# Designing a minibinder against a ribosomal protein acetyltransferase

How can a small protein satisfy an exposed strand edge, a hydrophobic patch and a cluster of acidic side chains at once? The first calls for backbone hydrogen bonds, the second for close nonpolar packing, and the third for complementary charge. Our site, on ribosomal protein S18-alanine N-acetyltransferase from Anaerolineae, presents all three.

Target sequence: MTQPIPFKIIPLTIEDLPAAAAIETAAYATHPPQRDYQRELNSDLAHYLALRVLFTTLYDSPSDSSLAKLVGVAGFWLLADEIHVVTIAVEPHWKGLGLGEWLFIALLEAGQAAGGQIATLEVRPSNRSALSLYRKYGFEETGRRKAYYPDNEDALILTTPPLADPAYQAFLAAQKIELRQKLSKIEIDQFL

Starting binder, 85 residues: MKYKIKLKKNKNGYTIEGIVDPREYVAYEKIANLYKTANKEELKILDKIEKKFEKALKEKDLDKQLKMYEEILKELRKLIKKMRE

A model of the two together, with the target as the first chain:
């Protein structure tokens, strides 16, 4: 039996779009993505996940019968047999708690369920903390896009091993257990 | 006329030259790789997919072009799944 946590991950809805855009703008700060969410949600390729916090004591939305608030967004494109990660963003006040990793694992699981065999992403070579995280999750360099970013930095293309590999699945399961324990201890009413 | 996508292999994988949307370059890469291993029946399917890809490269309407890439990538997924069986 798993420990309950005050966070839920579900598909992003049309009603979420203004909040999702605000989260990405805040999370990416100086270089927010130029994302057309309406086009993305009309696409058979694009899959977006909403990370919601479930407040138990204070709820400030009088028209909403749920106590859930959107605090993170992740998205991927299913390109043939590969999961192309396009965004993982957590509202800044909620960062540093493991929610980004929690959402990232959910993205990989959703992509695998949708038919993805591997996951890929682009990252700056200069972004060492992101590289460390992706290598922790088994991503390795498989390509490079020259002058991809606005300042002419190249993008590394990173790719997972086969997601169906039993060792990889065991690794993800172990990470989920560790993260769930951490998340179950968060005092969410402090973020009201 | 083919778009000039160059996949140059190096020690760390490959390098893509040109400014290309991931939906476009993944479709290109999968088509090219599948030609290396496809059998006779799979080649017939792949030839049809490749012709659709060439038409998509020439499409000037962005929304229509995106839909064409989406169809191509869905067909590639089906072919890849079939080839694994």
């Amino acid at each position: 039996m798993t420990q309950p946590i005050p966070f839920k991950i579900i598909p992003l809805t049309i009603e979420d779009l203004p909040a999702a855009a605000a989260i990405e703008t805040a999370a990416y700060a100086t270089h927010p993505p130029q994302r057309d969410y309406q086009r993305e949600l009309n696409s058979d390729l694009a899959h977006y996940l909403a990370l919601r916090v479930l407040f138990t004591t204070l709820y400030d939305s009088p028209s909403d019968s749920s106590l859930a608030k959107l605090v993170g967004v992740a998205g991927f494109w299913l390109l043939a047999d590969e999961i192309h990660v396009v965004t993982i963003a957590v509202e800044p006040h909620w960062k540093g708690l493991g929610l980004g990793e929690w959402l990232f694992i959910a993205l990989l699981e959703a992509g695998q369920a949708a038919g993805g065999q591997i996951a890929t992403l682009e990252v700056r070579p200069s972004n060492r903390s992101a590289l460390s995280l992706y290598r922790k999750y088994g991503f390795e360099e498989t390509g490079r896009r020259k002058a991809y970013y606005p300042d002419n930095e190249d993008a590394l293309i990173l790719t997972t091993p086969p997601l169906a590999d039993p060792a990889y699945q065991a690794f993800l399961a172990a990470q989920k257990i560790e993260l769930r324990q951490k998340l179950s201890k968060i005092e969410i009413d402090q973020f009201l | 006329m083919k778009y000039k996508i160059k996949l140059k292999k190096n020690k760390n994988g490959y390098t893509i030259e040109g400014i290309v949307d991931p939906r476009e370059y993944v479709a290109y890469e999968k088509i090219a790789n599948l030609y290396k291993t496809a059998n006779k029946e799979e080649l017939k399917i792949l030839d049809k997919i490749e012709k659709k890809f060439e038409k998509a490269l020439k499409e000037k309407d962005l929304d229509k072009q995106l839909k064409m890439y989406e169809e191509i990538l869905k067909e590639l997924r089906k072919l890849i799944k079939k080839m694994r069986e």

All structures and binding outcomes here are computer predictions, not measurements.

Initially, binder strand 2 pairs with the backbone of target T142 and R144. Binder helices 1 and 3 cover target L45, W77 and L79 and offer lysines to target D44, D81 and E82. Each design makes substitutions in the reference, the best binder so far, and is compared with it.

## 1. K67→I/E70→A/I80→W

In helix 3, binder K67 has no steady target contact, E70 rests against target L45 near the like-charged D44, and binder I80 meets target D81. This variant is predicted to bind far more weakly than the reference.

The model cannot place it reliably. Lost packing at position 70 or tryptophan's bulk may outweigh any relief of charge repulsion.

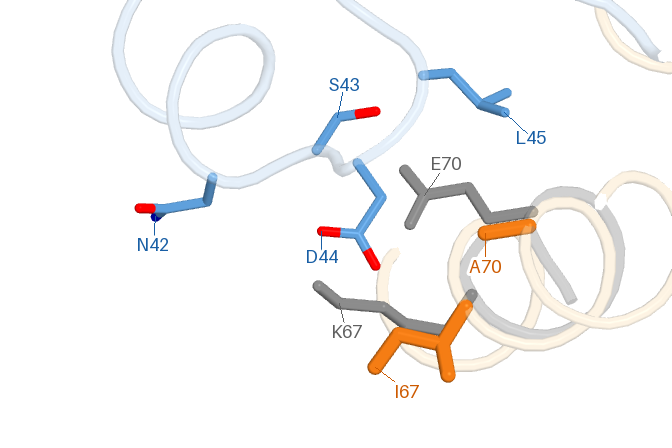
E70→A and K67→I overlaid on the reference pose, with old side chains gray, new ones orange, and target S43, D44 and L45 blue. These views use one predicted model apiece and draw its polar contacts as dashes; a bond that most other predictions lack is treated as absent in the text.

## 2. T15→Y/L73→V/I80→R

Binder T15, in strand 2, touches target K146. In helix 3, L73 covers target L45 and L79, while I80 meets target D81. The predicted outcome is a large loss of affinity.

No dependable binding geometry emerges. Valine may be too short to span the two leucines, though the other substitutions could also be responsible.

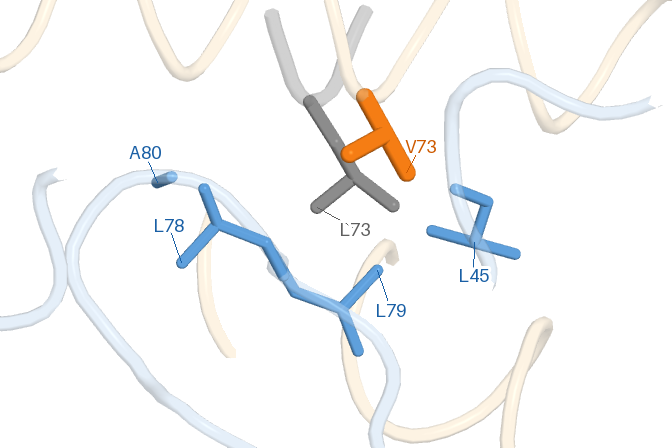
L73→V beside target L45, L78, L79 and A80.

## 3. E70→D

Binder E70, lying against target L45 and near D44, is shortened by one methylene group. Predicted binding is far worse than that of the reference.

The complex becomes uncertain. Since the charge is unchanged, reach or helix stability probably matters: aspartate offers less packing surface and suits helices less well.

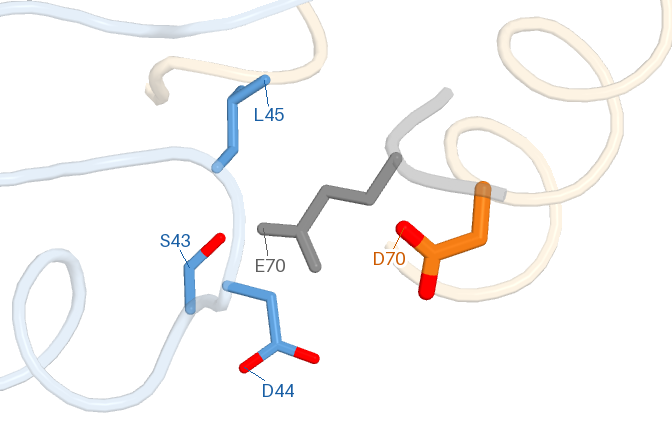
E70→D near target S43, D44 and L45.

## 4. D21→E/R23→Q/L66→F

Binder loop residue D21 grazes target W77 and R145. R23, in helix 1, lies across target L45, W77 and L79, and L66, in helix 3, brushes target R39. Our model estimates that binding is essentially unchanged, so the starting binder remains the reference.

E21 only skims target R145 and Q23 retains just target W77, but F66 reaches target S43, L45 and W77. Elsewhere, binder L73 and R77 gain contacts with target A80, while P22 loses target W77. Gains and losses plausibly cancel.

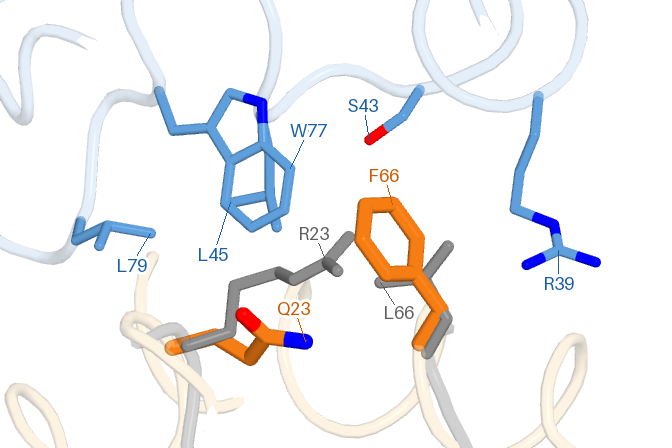
L66→F and R23→Q with target R39, S43, L45, W77 and L79.

## 5. I16→V

Binder I16, in strand 2, makes a backbone hydrogen bond with target R144 and leans on R145. Valine yields a binder predicted to grip more firmly, and this becomes the reference.

V16 bonds instead to the backbone of target K146, while binder V26 loses contact with target E82. The smaller side chain, still β-branched and suited to a strand, may let the paired strands settle together better.

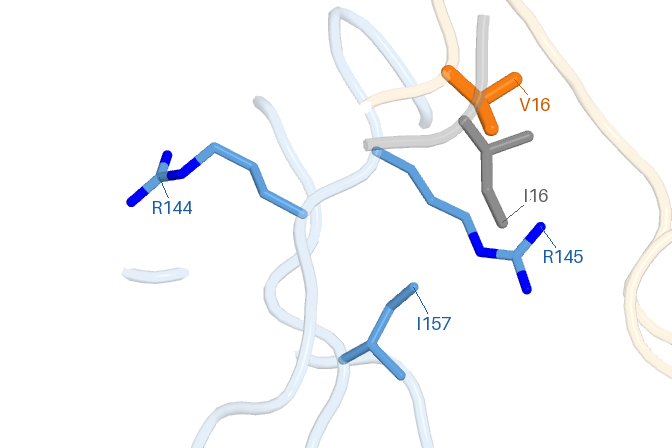
I16→V beside target R144, R145 and I157.

## 6. I19→E/P22→L/R23→E

Binder loop residue I19 lightly touches target A147 and Y148. In helix 1, P22 sits against target W77 and H84, and R23 against target W77 and L79. This variant is expected to bind much more weakly.

Its placement is unresolved. Two new carboxylates near an acidic site may be costly, as may replacing the compact proline.

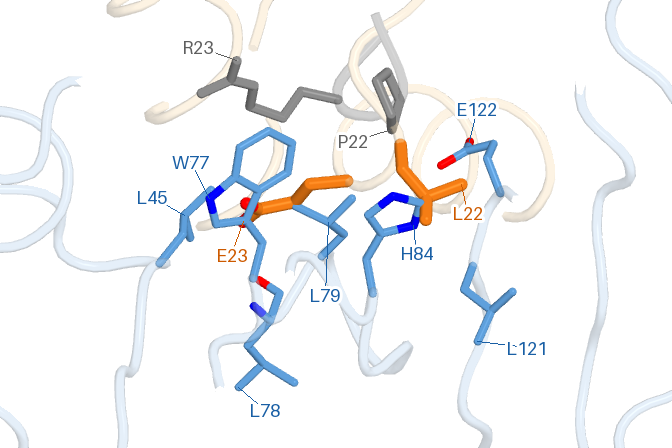
P22→L and R23→E overlaid on the reference pose, near target W77, L79 and H84.

## 7. E17→D/R77→V/I80→H

Binder E17, in strand 2, contacts target K146. Along helix 3, R77 lies against target L78 and A80, and I80 against target D81. The prediction is a steep fall in affinity.

No new contacts can be trusted. The shorter side chains at 17 and 77 may no longer reach their partners, but neither is tested alone.

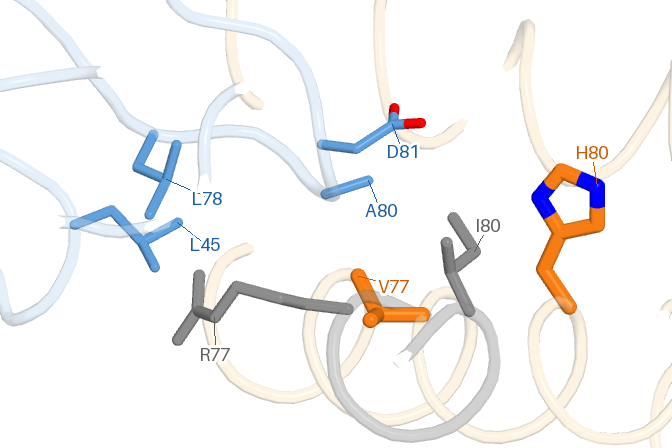
R77→V and I80→H near target L78, A80 and D81.

## 8. T15→Y/G18→D/K30→N

Binder T15 touches target K146, and loop residue G18 skims target K146 through Y148. K30, in helix 1, forms salt bridges with target D81 and E82. Modelled binding is much poorer than the reference's.

The binder finds no convincing position. Asparagine cannot preserve those salt bridges, which is one plausible cause.

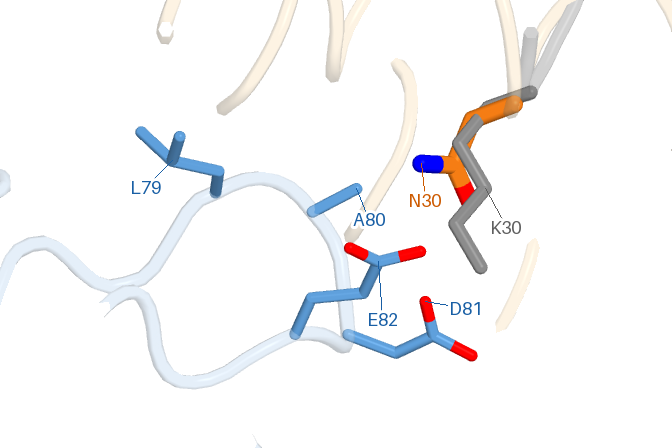
K30→N overlaid on the reference pose, beside target D81 and E82.

## 9. G18→W/P22→N/R84→E

Binder G18 makes only glancing contacts, P22 meets target W77 and H84, and R84, in helix 3, touches target Q117. Our model estimates sharply diminished binding.

It offers no reliable complex. Both replacements of P22 accompany large losses, suggesting that its ring suits these aromatic partners, although other substitutions confound each case.

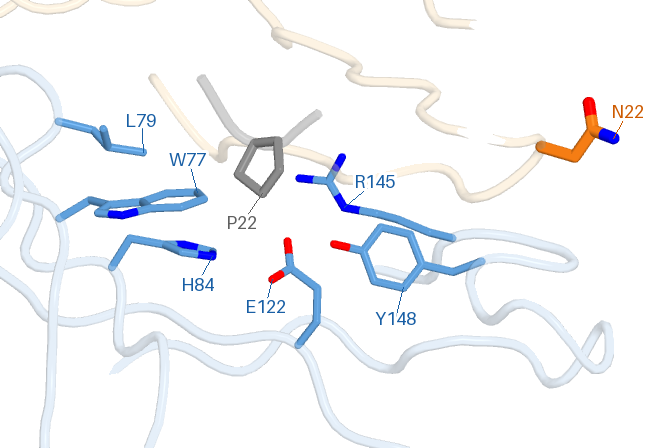
P22→N overlaid on the reference pose, near target W77, L79 and H84.

## 10. V26→F/K30→N/L73→Y

Binder V26, in helix 1, touches target L79, K30 pairs with target D81 and E82, and L73 covers target L45 and L79. The resulting binder is predicted to hold far less firmly.

Its orientation is uncertain. Two aromatic rings may crowd target L79 just as the salt bridges are removed.

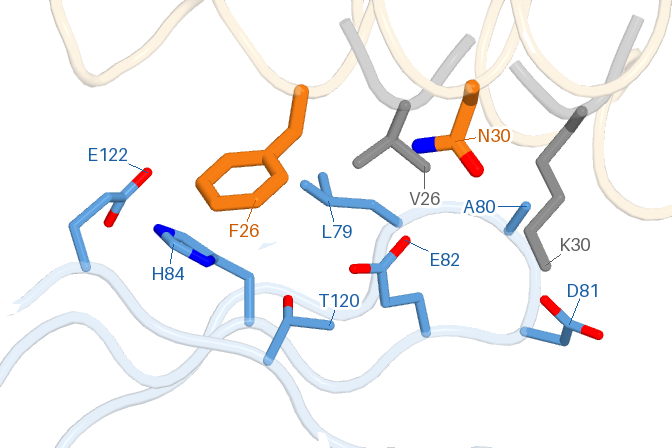
V26→F and K30→N with target L79, D81, E82 and H84.

## 11. K30→R/L76→Y/R77→Y

Binder K30 bridges target D81 and E82. In helix 3, L76 grazes target A80, and R77 rests on target L78 and A80. This variant is predicted to show much weaker binding than the reference.

No clear docking results. Arginine preserves the charge at 30, so its different shape or the adjacent tyrosines may be at fault.

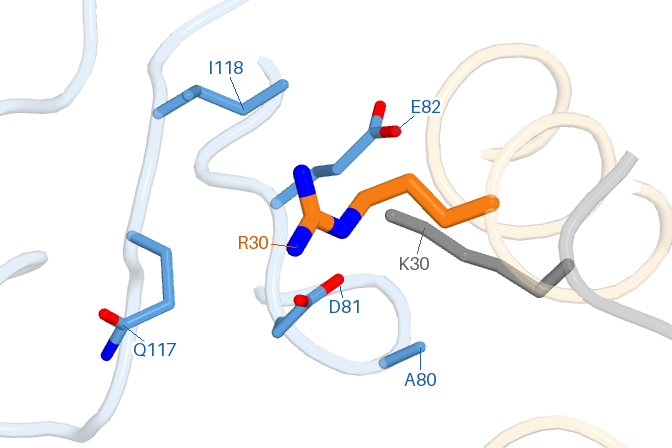
K30→R overlaid on the reference pose, near target D81, E82 and Q117.

## 12. Y25→E/E70→H/I80→R

Binder Y25, in helix 1, lies against target R145. In the current reference, E70 hydrogen-bonds to target S43 and touches L45, while I80 meets target D81. The computed outcome is a major loss of affinity.

The new interface cannot be defined. Losing aromatic packing may contribute, and design 3 already suggests that position 70 is sensitive.

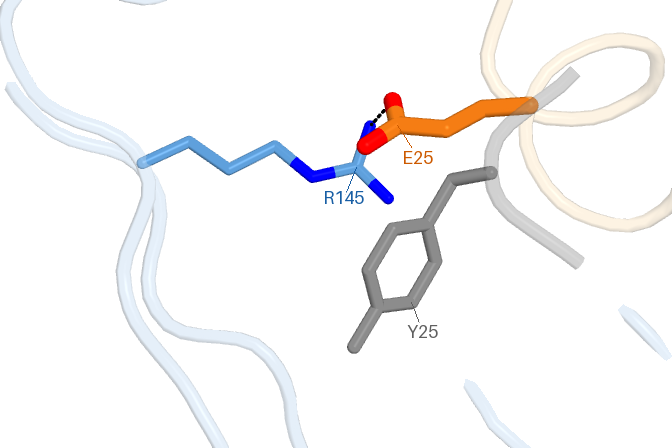
Y25→E beside target R145.

## 13. I19→P/E29→R/L62→Y

Binder I19 brushes target A147 and Y148. E29, in helix 1, sits near the like-charged target E82, and L62, in helix 3, has no steady partner. Predicted binding is better, and this design becomes the reference.

R29 forms a salt bridge with target E82, Y62 lies against target R39, and P19 skims target R145. Binder E70 also gains packing against target S43. Turning repulsion into attraction is an appealing explanation, but the tyrosine contact or a stiffer loop could matter as much.

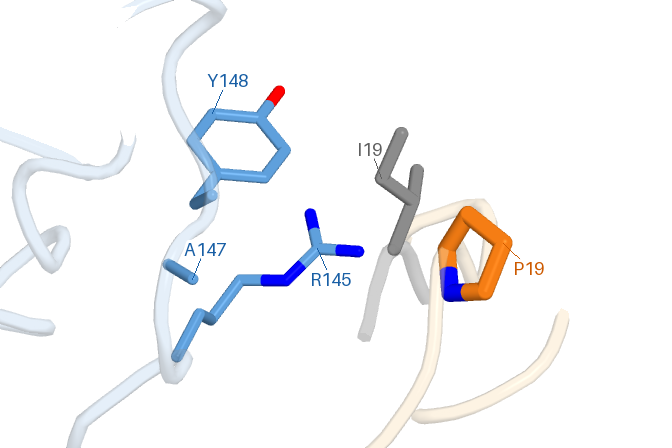
I19→P near target R145, A147 and Y148.

## 14. R23→P/L73→K/K74→Q

Binder R23 contacts target W77 and L79, L73 covers target L45 and L79, and its neighbour K74 forms a salt bridge with target D44. Our model estimates greatly reduced binding.

No trustworthy arrangement appears. Proline may distort helix 1, lysine would bring charge onto the hydrophobic patch, and glutamine gives up an ion pair.

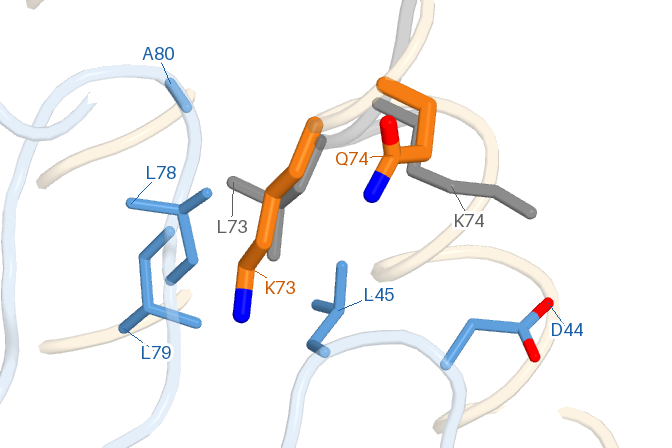
L73→K and K74→Q overlaid on the reference pose, with target D44, L45 and L79.

## 15. K9→Y/Y35→R/M83→R

Binder K9 in strand 1, Y35 in helix 1 and M83 in helix 3 all lack steady target contacts. Substituting them yields a binder predicted to grip more firmly, and all three are kept.

The new residues make no steady contacts either, so the interface does not explain the gain.

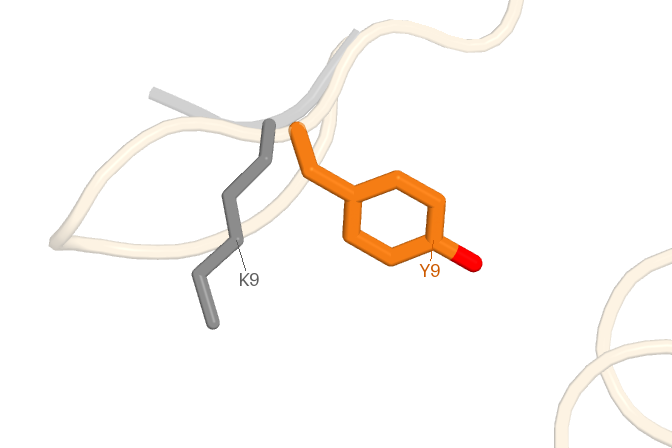
K9→Y, with no target residue close enough to be drawn.

## What this target wants from a binder

Design 15 is the best overall and is predicted to bind far better than the start. It carries K9→Y/I16→V/I19→P/E29→R/Y35→R/L62→Y/M83→R.

Final sequence: MKYKIKLKYNKNGYTVEGPVDPREYVAYRKIANLRKTANKEELKILDKIEKKFEKALKEKDYDKQLKMYEEILKELRKLIKKRRE

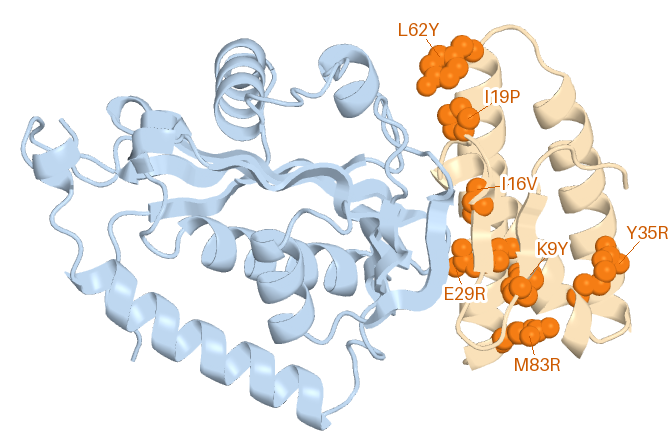
The final complex, with the target pale blue, the binder pale orange and side chains that differ from the start as orange spheres.

At the strand edge, the predictions favor backbone pairing of binder Y14 and V16 with target T142, R144 and K146, with valine preferred to isoleucine at 16. Nearby, binder Y25 supplies a ring for target R145 and I157 and a hydrogen bond to target E122.

Over target L45, W77 and L79, the favored binder uses modest nonpolar side chains at P22, V26 and L73, plus the long side chains of R23 and E70. Around that patch, charges are complementary: binder R29, K30 and K74 meet target E82, D81 and D44, while binder D63, beside Y62, pairs with target R39. Binder R77, I80 and R84 extend the packing along helix 3.

The change that the predictions most clearly disfavor is shortening E70 to aspartate. Less certainly, because the substitutions come in groups, they also argue against replacing P22, K30, R77 or I80, or making position 73 smaller, bulkier or charged.